The target was a bacterial hydrolase, with the sequence: MDRKRVIYIDVDDTLIRTVGTTQIPMPASVDFVRRMHAAGHTLYCWSRGGGDYSRDVATSLGIADCFTGFLPKPDICLDDRGDKLLDYCDVILPSNAANH

The starting binder was a 67-residue helical minibinder: MSEREIFEYALESKIVIAELRKTSNPEIRRWLRKTLKKLVSILKEQLRTNDLSDSLRKLVISVIRNA

The site on the target comprised two strands and their connecting loop, running from I16 to P25, together with the helical residues P27, V30, R34, V57, S60 and L61 and the adjacent G62. All structures and effects on binding came from computation, not experiment. Each candidate was made by mutating the parent, meaning the best binder up to that point, and was compared with it. The starting binder, which served as the first parent, could not be placed on the target with confidence.

E12H with L32F in the binder was predicted to disfavor binding. The mutations removed a negative charge from helix 1 and put an aromatic ring in place of a leucine in helix 2. Neither parent nor candidate had a reliable bound model, so no contact could account for the decline.

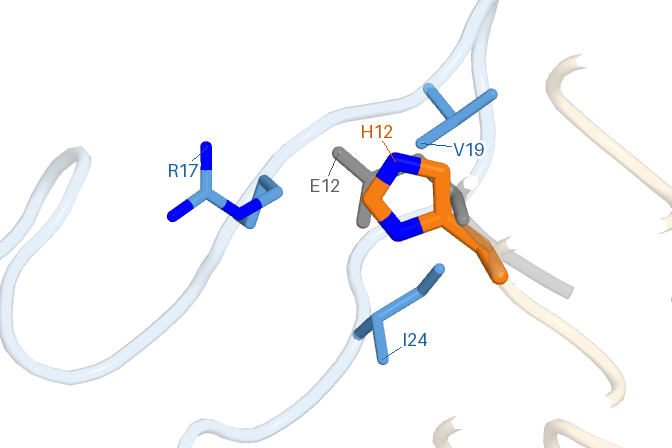
Binder mutation E12H near target R17, V19 and I24, with the old side chain in gray, the new one in orange and target residues in blue. Each close-up shows one of several predicted models, with close polar atoms joined by dashes; the discussion ignores those that don't recur across predictions.

With I28Q and K38Y on the binder, predicted affinity decreased relative to the parent. Both lay in helix 2, where a branched hydrocarbon became a polar amide and a lysine became aromatic. The binding geometry remained uncertain.

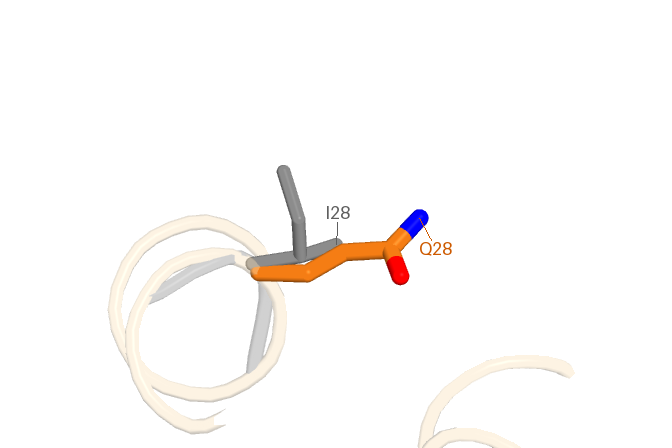
Binder mutation I28Q, with the parent laid onto the candidate's pose and no target residue close enough to draw.

For the binder carrying Y9L and K38Y, modelled association was disfavored relative to the parent. The same helix 2 tyrosine was now paired with the loss of an aromatic ring from helix 1. No dependable contacts emerged, and K38Y, never tried alone, could not be singled out as the cause.

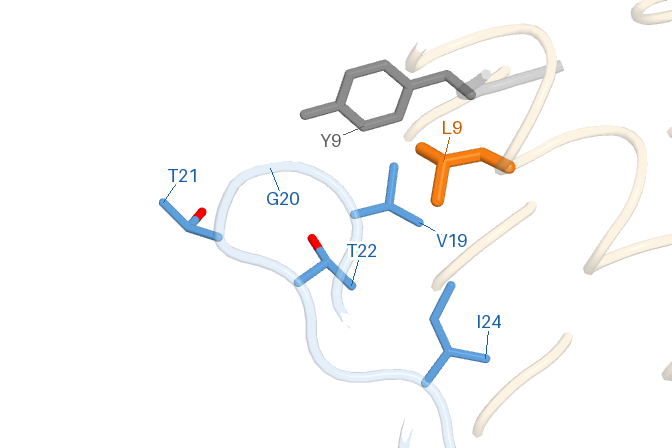
Binder mutation Y9L beside target V19, G20, T21, T22 and I24.

The binder with E8Q and T35K was a weaker predicted hit than the parent. Neutralizing a glutamate in helix 1 and adding a lysine to helix 2 made it more positive, but left its position on the target unresolved.

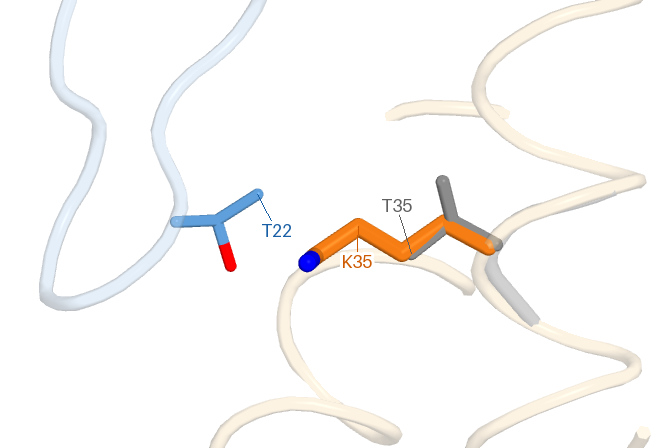
Binder mutation T35K near target T22, with the parent superimposed on the candidate's pose.

Computed binding by the L39N and N50S variant trailed that of the parent. A helix 2 leucine became a polar residue of similar size, and a loop asparagine was shortened to serine. The model was too uncertain to show what either did at the interface.

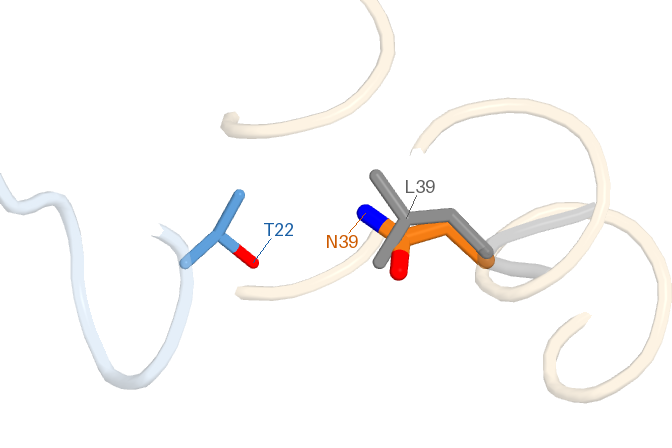
Binder mutation L39N near target T22, with the parent laid onto the candidate's pose.

For T23N with W31F, predicted binding was down. The first mutation exchanged polar residues in the loop after helix 1, while the second gave helix 2 a smaller ring without tryptophan's hydrogen-bond donor. Again there was no trustworthy complex to interpret.

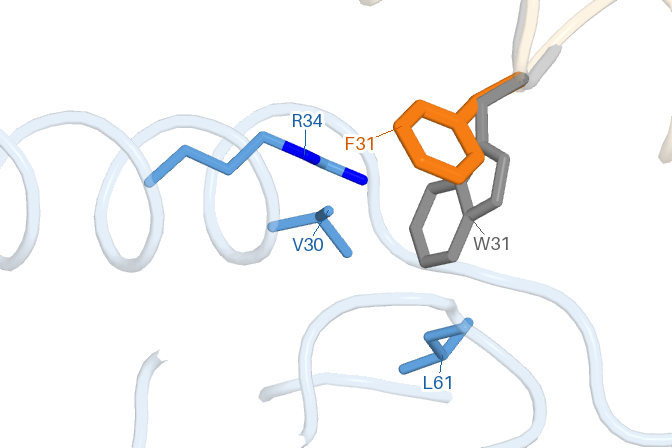
Binder mutation W31F with target V30, R34 and L61, the parent overlaid on the candidate's pose.

Introducing Y9I and L32K disfavored binding in the calculations. Helix 1 lost a tyrosine to a smaller aliphatic residue, and helix 2 took a positive charge at a hydrophobic position. The candidate's placement was as doubtful as the parent's.

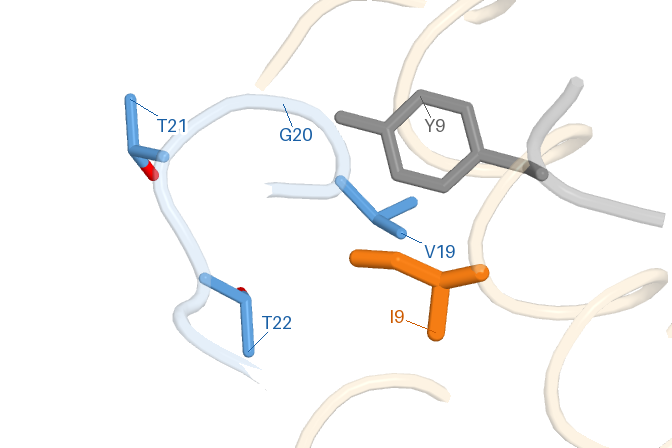
Binder mutation Y9I beside target V19, G20, T21 and T22.

With Y9E and W31M, expected affinity fell below that of the parent. Two large aromatic side chains were removed together, one for an acid and one for a flexible thioether. Without a settled binding mode, the loss could not be traced to particular contacts.

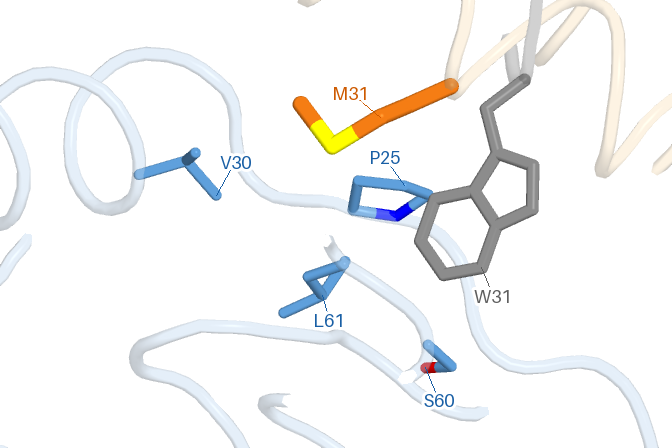
Binder mutation W31M among target P25, V30, S60 and L61.

For the candidate carrying E19K and I42A, predicted association was less favorable than for the parent. These mutations reversed a charge in helix 1 and cut back a hydrophobic side chain in helix 2. The interface stayed undefined, and the starting binder remained the parent.

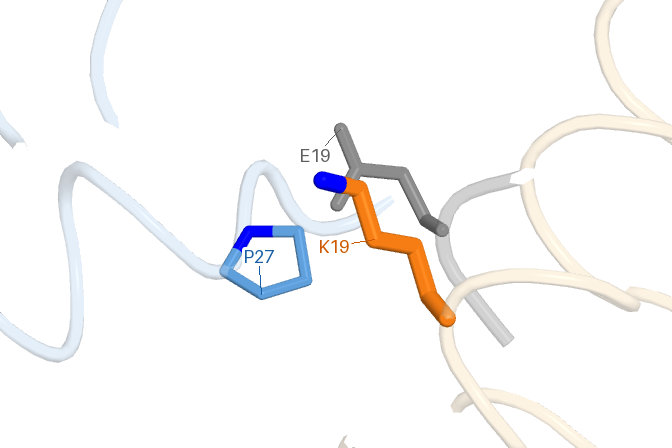
Binder mutation E19K near target P27.

The binder with N25D and E27A was a far stronger predicted hit than the parent. The complex could now be modelled with confidence, and D25, in the loop between helices 1 and 2, formed a salt bridge with target R34. Aspartate has nearly the shape of asparagine but adds a charge complementary to arginine. Binder A27, early in helix 2, made no persistent target contact. The salt bridge was a plausible source of the gain, although removing the nearby glutamate may also have helped. Both mutations were carried forward.

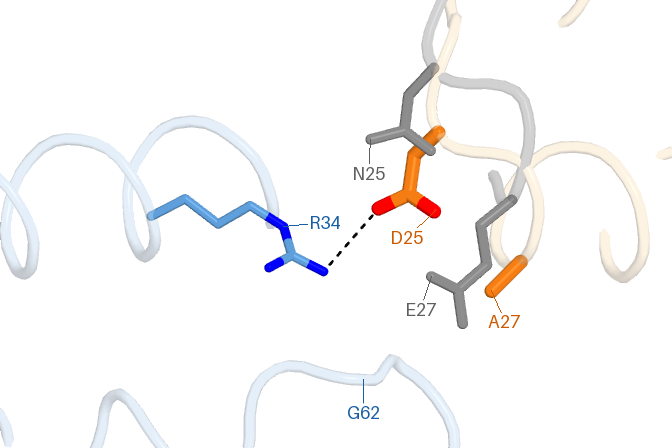
Binder mutations N25D and E27A with target R34 and G62.

Predicted binding by the Y9F and I15M variant fell short of the new parent's. In helix 1, Y9 had rested against target V19, and F9, lacking the hydroxyl, kept that contact and also reached target G20. Binder M15 only grazed target R17, as the isoleucine had. These small differences did not explain the decline.

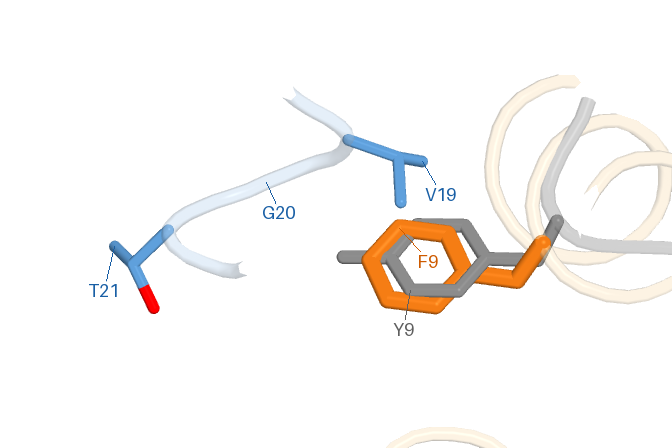
Binder mutation Y9F beside target V19, G20 and T21.

For T23M with D25T, computed binding was sharply down. In the binder's loop, T23 had packed against target P27, whereas M23 found no steady partner. The salt bridge from D25 to target R34 gave way to a marginal contact from the neutral threonine. Elsewhere, binder E19 lost its salt bridge to target R17, and binder I28 its packing on target P25. This spread of losses suggested that the loop helped position both flanking helices.

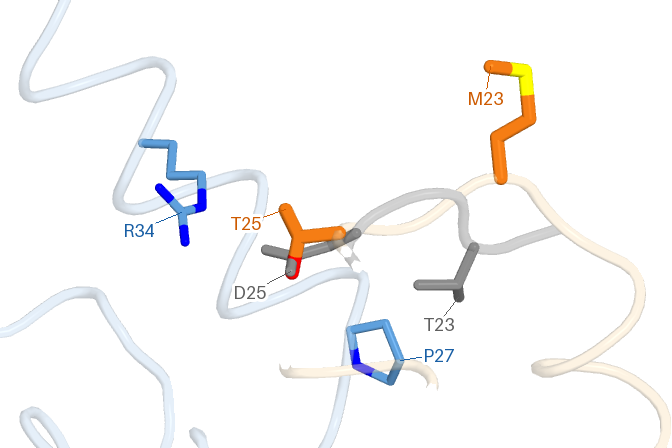
Binder mutations D25T and T23M with target P27 and R34.

E8Q together with L39N was predicted to favor binding. In helix 1, E8 had made no lasting contact, while the neutral Q8 brushed target V19 and G20. In helix 2, N39 touched target T22 more lightly than the leucine had. The larger change was at binder E12, which left its salt bridge with target R17 and its packing on I24, settled against target G20, and hydrogen-bonded to the backbone and side chain of target T21. Binder Y9 also lost its packing on target V19.

A better fit to the target's loop may have outweighed those losses. Each mutation had appeared earlier in a less favorable candidate, but with a different partner and on a different parent. Here both were retained.

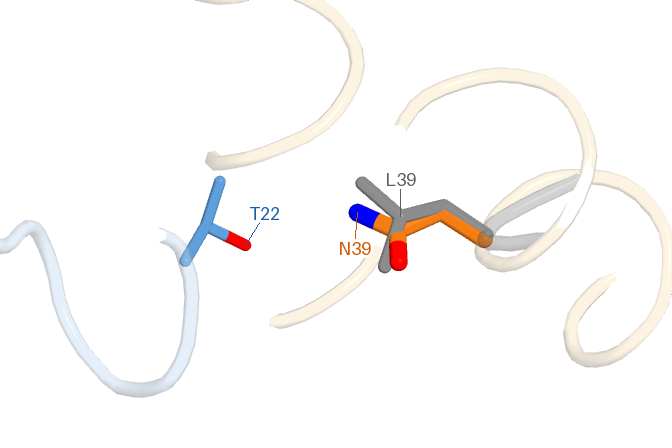
Binder mutation L39N beside target T22, with the parent superimposed on the candidate's pose.

With Y9T and I15Y in helix 1, predicted affinity decreased greatly relative to the parent. T9 lost the tyrosine's slight contact with target T21. Where I15 had packed on target I24, the larger Y15 lay against target R17, V19 and I24 and hydrogen-bonded to R17, and binder L32 also gained packing on I24. However, binder E19 lost both its salt bridge to R17 and its contact with I24. The tyrosine may have displaced a more valuable interaction, although a cost from Y9T could not be excluded.

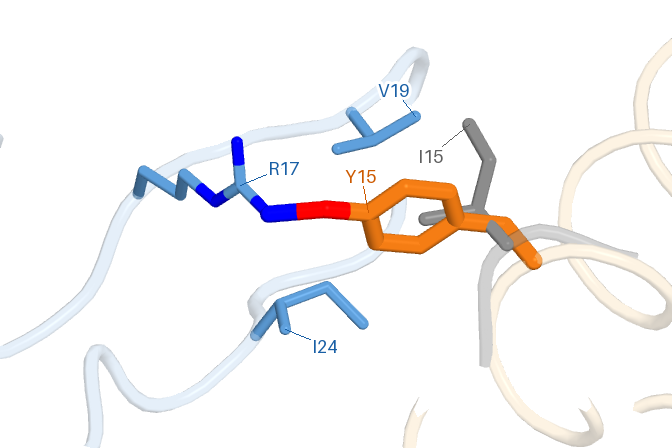
Binder mutation I15Y among target R17, V19 and I24.

For the binder carrying Y9L and E12D, modelled association was favored over the parent. L9 lightly touched target T21 and T22, where the tyrosine had grazed only T21. One turn along helix 1, D12 gave up the glutamate's packing on target V19 but kept its contacts with G20, T21 and T22 and added a hydrogen bond to the T22 backbone. Binder Q8 now packed on target G20, binder I15 moved from target I24 to V19, and binder L32 gained contact with I24.

The shorter, less flexible acid may have suited the backbone amides and threonine hydroxyls of this turn, though its effect was not separated from that of Y9L. This candidate became the parent.

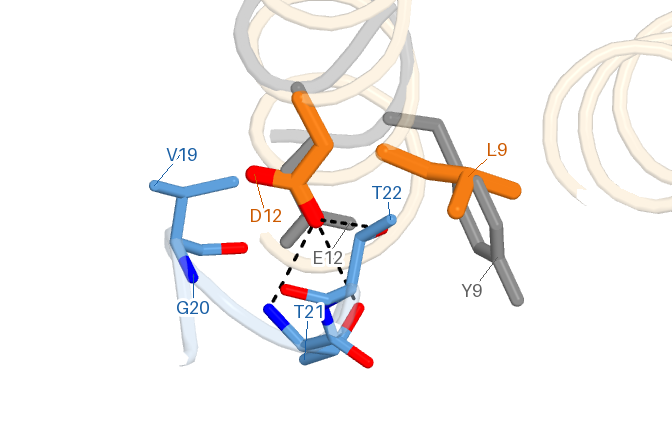
Binder mutations E12D and Y9L beside target V19, G20, T21 and T22.

The binder with D25G and L32Q was a far weaker predicted hit than the parent. Glycine left the loop with no side chain to pair with target R34. In helix 2, L32 had covered target I24 and P25, but the polar Q32 retained only P25. New packing by binder I15 and V16 on target I24 evidently did not compensate. Either the missing charge pair or the poorer hydrophobic match could have contributed.

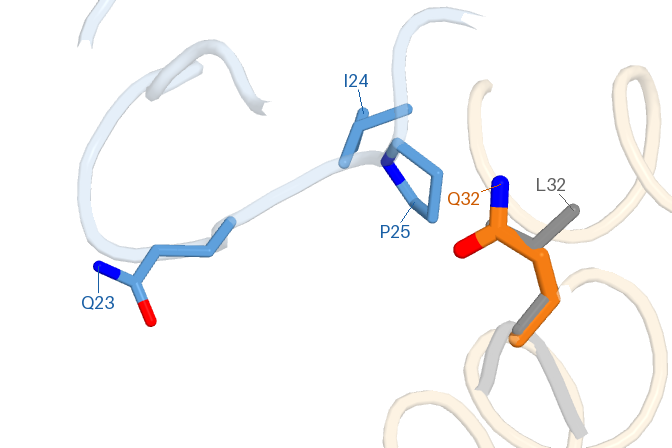
Binder mutation L32Q near target Q23, I24 and P25.

Computed binding by the D25N and L32F variant trailed the parent's by a wide margin. Restoring asparagine removed the charge that had paired with target R34, while phenylalanine added bulk where leucine had met target I24 and P25. The binder could no longer be placed reliably. Every candidate that replaced D25 had fared much worse, which pointed to the salt bridge, although each also carried a second mutation.

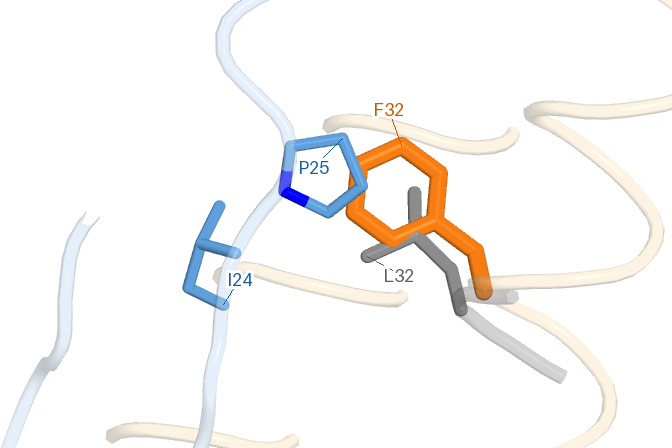
Binder mutation L32F near target I24 and P25.

For A27I with I28Y, predicted binding was steeply down. In the parent's helix 2, A27 had by now come to rest against target L61, and I28 fitted among target P25, P27 and V30. Enlarging both left no credible bound arrangement, even with D25 present. This nonpolar surface probably lacked room for one or both of the larger side chains.

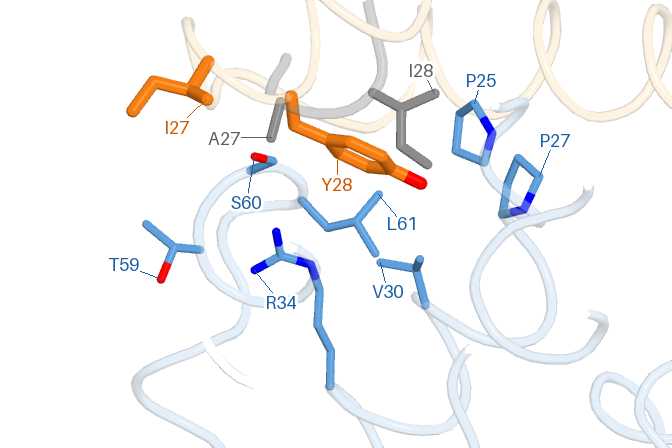
Binder mutations I28Y and A27I with target P25, P27, V30, R34, T59, S60 and L61.

D12E with I15E had an essentially neutral influence on predicted binding. In helix 1, E12 regained packing on target V19 but lost the hydrogen bond to the T22 backbone. E15 exchanged the isoleucine's contact with V19 for a salt bridge to target R17 and packing on target I24, which binder V16 also reached. Binder Q8, W31 and L32 lost their packing on target G20, Q23 and I24, respectively. Gains and losses appeared to cancel, and the parent was kept.

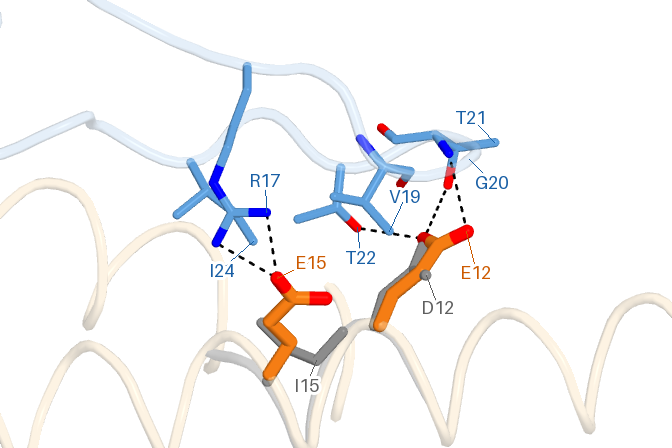
Binder mutations D12E and I15E with target R17, V19, G20, T21, T22 and I24.

The best design overall carried E8Q, Y9L, E12D, N25D, E27A and L39N. It had a confidently modelled interface and was predicted to bind far better than the starting binder. Its sequence was: MSEREIFQLALDSKIVIAELRKTSDPAIRRWLRKTLKKNVSILKEQLRTNDLSDSLRKLVISVIRNA

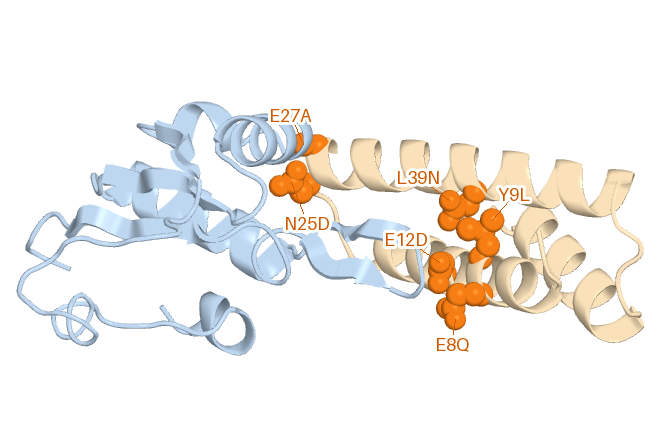
The final complex, with the target in pale blue, the binder in pale orange and the side chains that differ from the start as orange spheres.

The predictions favored a binder with well-placed acids around a hydrophobic center. Binder D25 paired with target R34 and binder E19 with target R17, while an acid at position 12 hydrogen-bonded to target T21 and T22. Aspartate filled that role in the best design, although glutamate did about as well alongside E15. Neutral amides lay at the same turn, with binder Q8 against target G20 and binder N39 hydrogen-bonded to target T22 in the final model.

The hydrophobic center came from helix 2, with a small A27 against target L61, and aliphatic I28 and L32 over the surface formed by target I24, P25, P27 and V30. The large ring of binder W31 contacted target I16, Q23, P25, V57, S60 and L61 and hydrogen-bonded to the Q23 backbone. Because mutations came in pairs, preferences at single positions remained inferences. Within that limit, the predictions argued against removing the charge at binder position 25, enlarging 27 and 28 together, putting a polar or aromatic residue at 32, or adding bulk at 15 at the expense of the E19 salt bridge.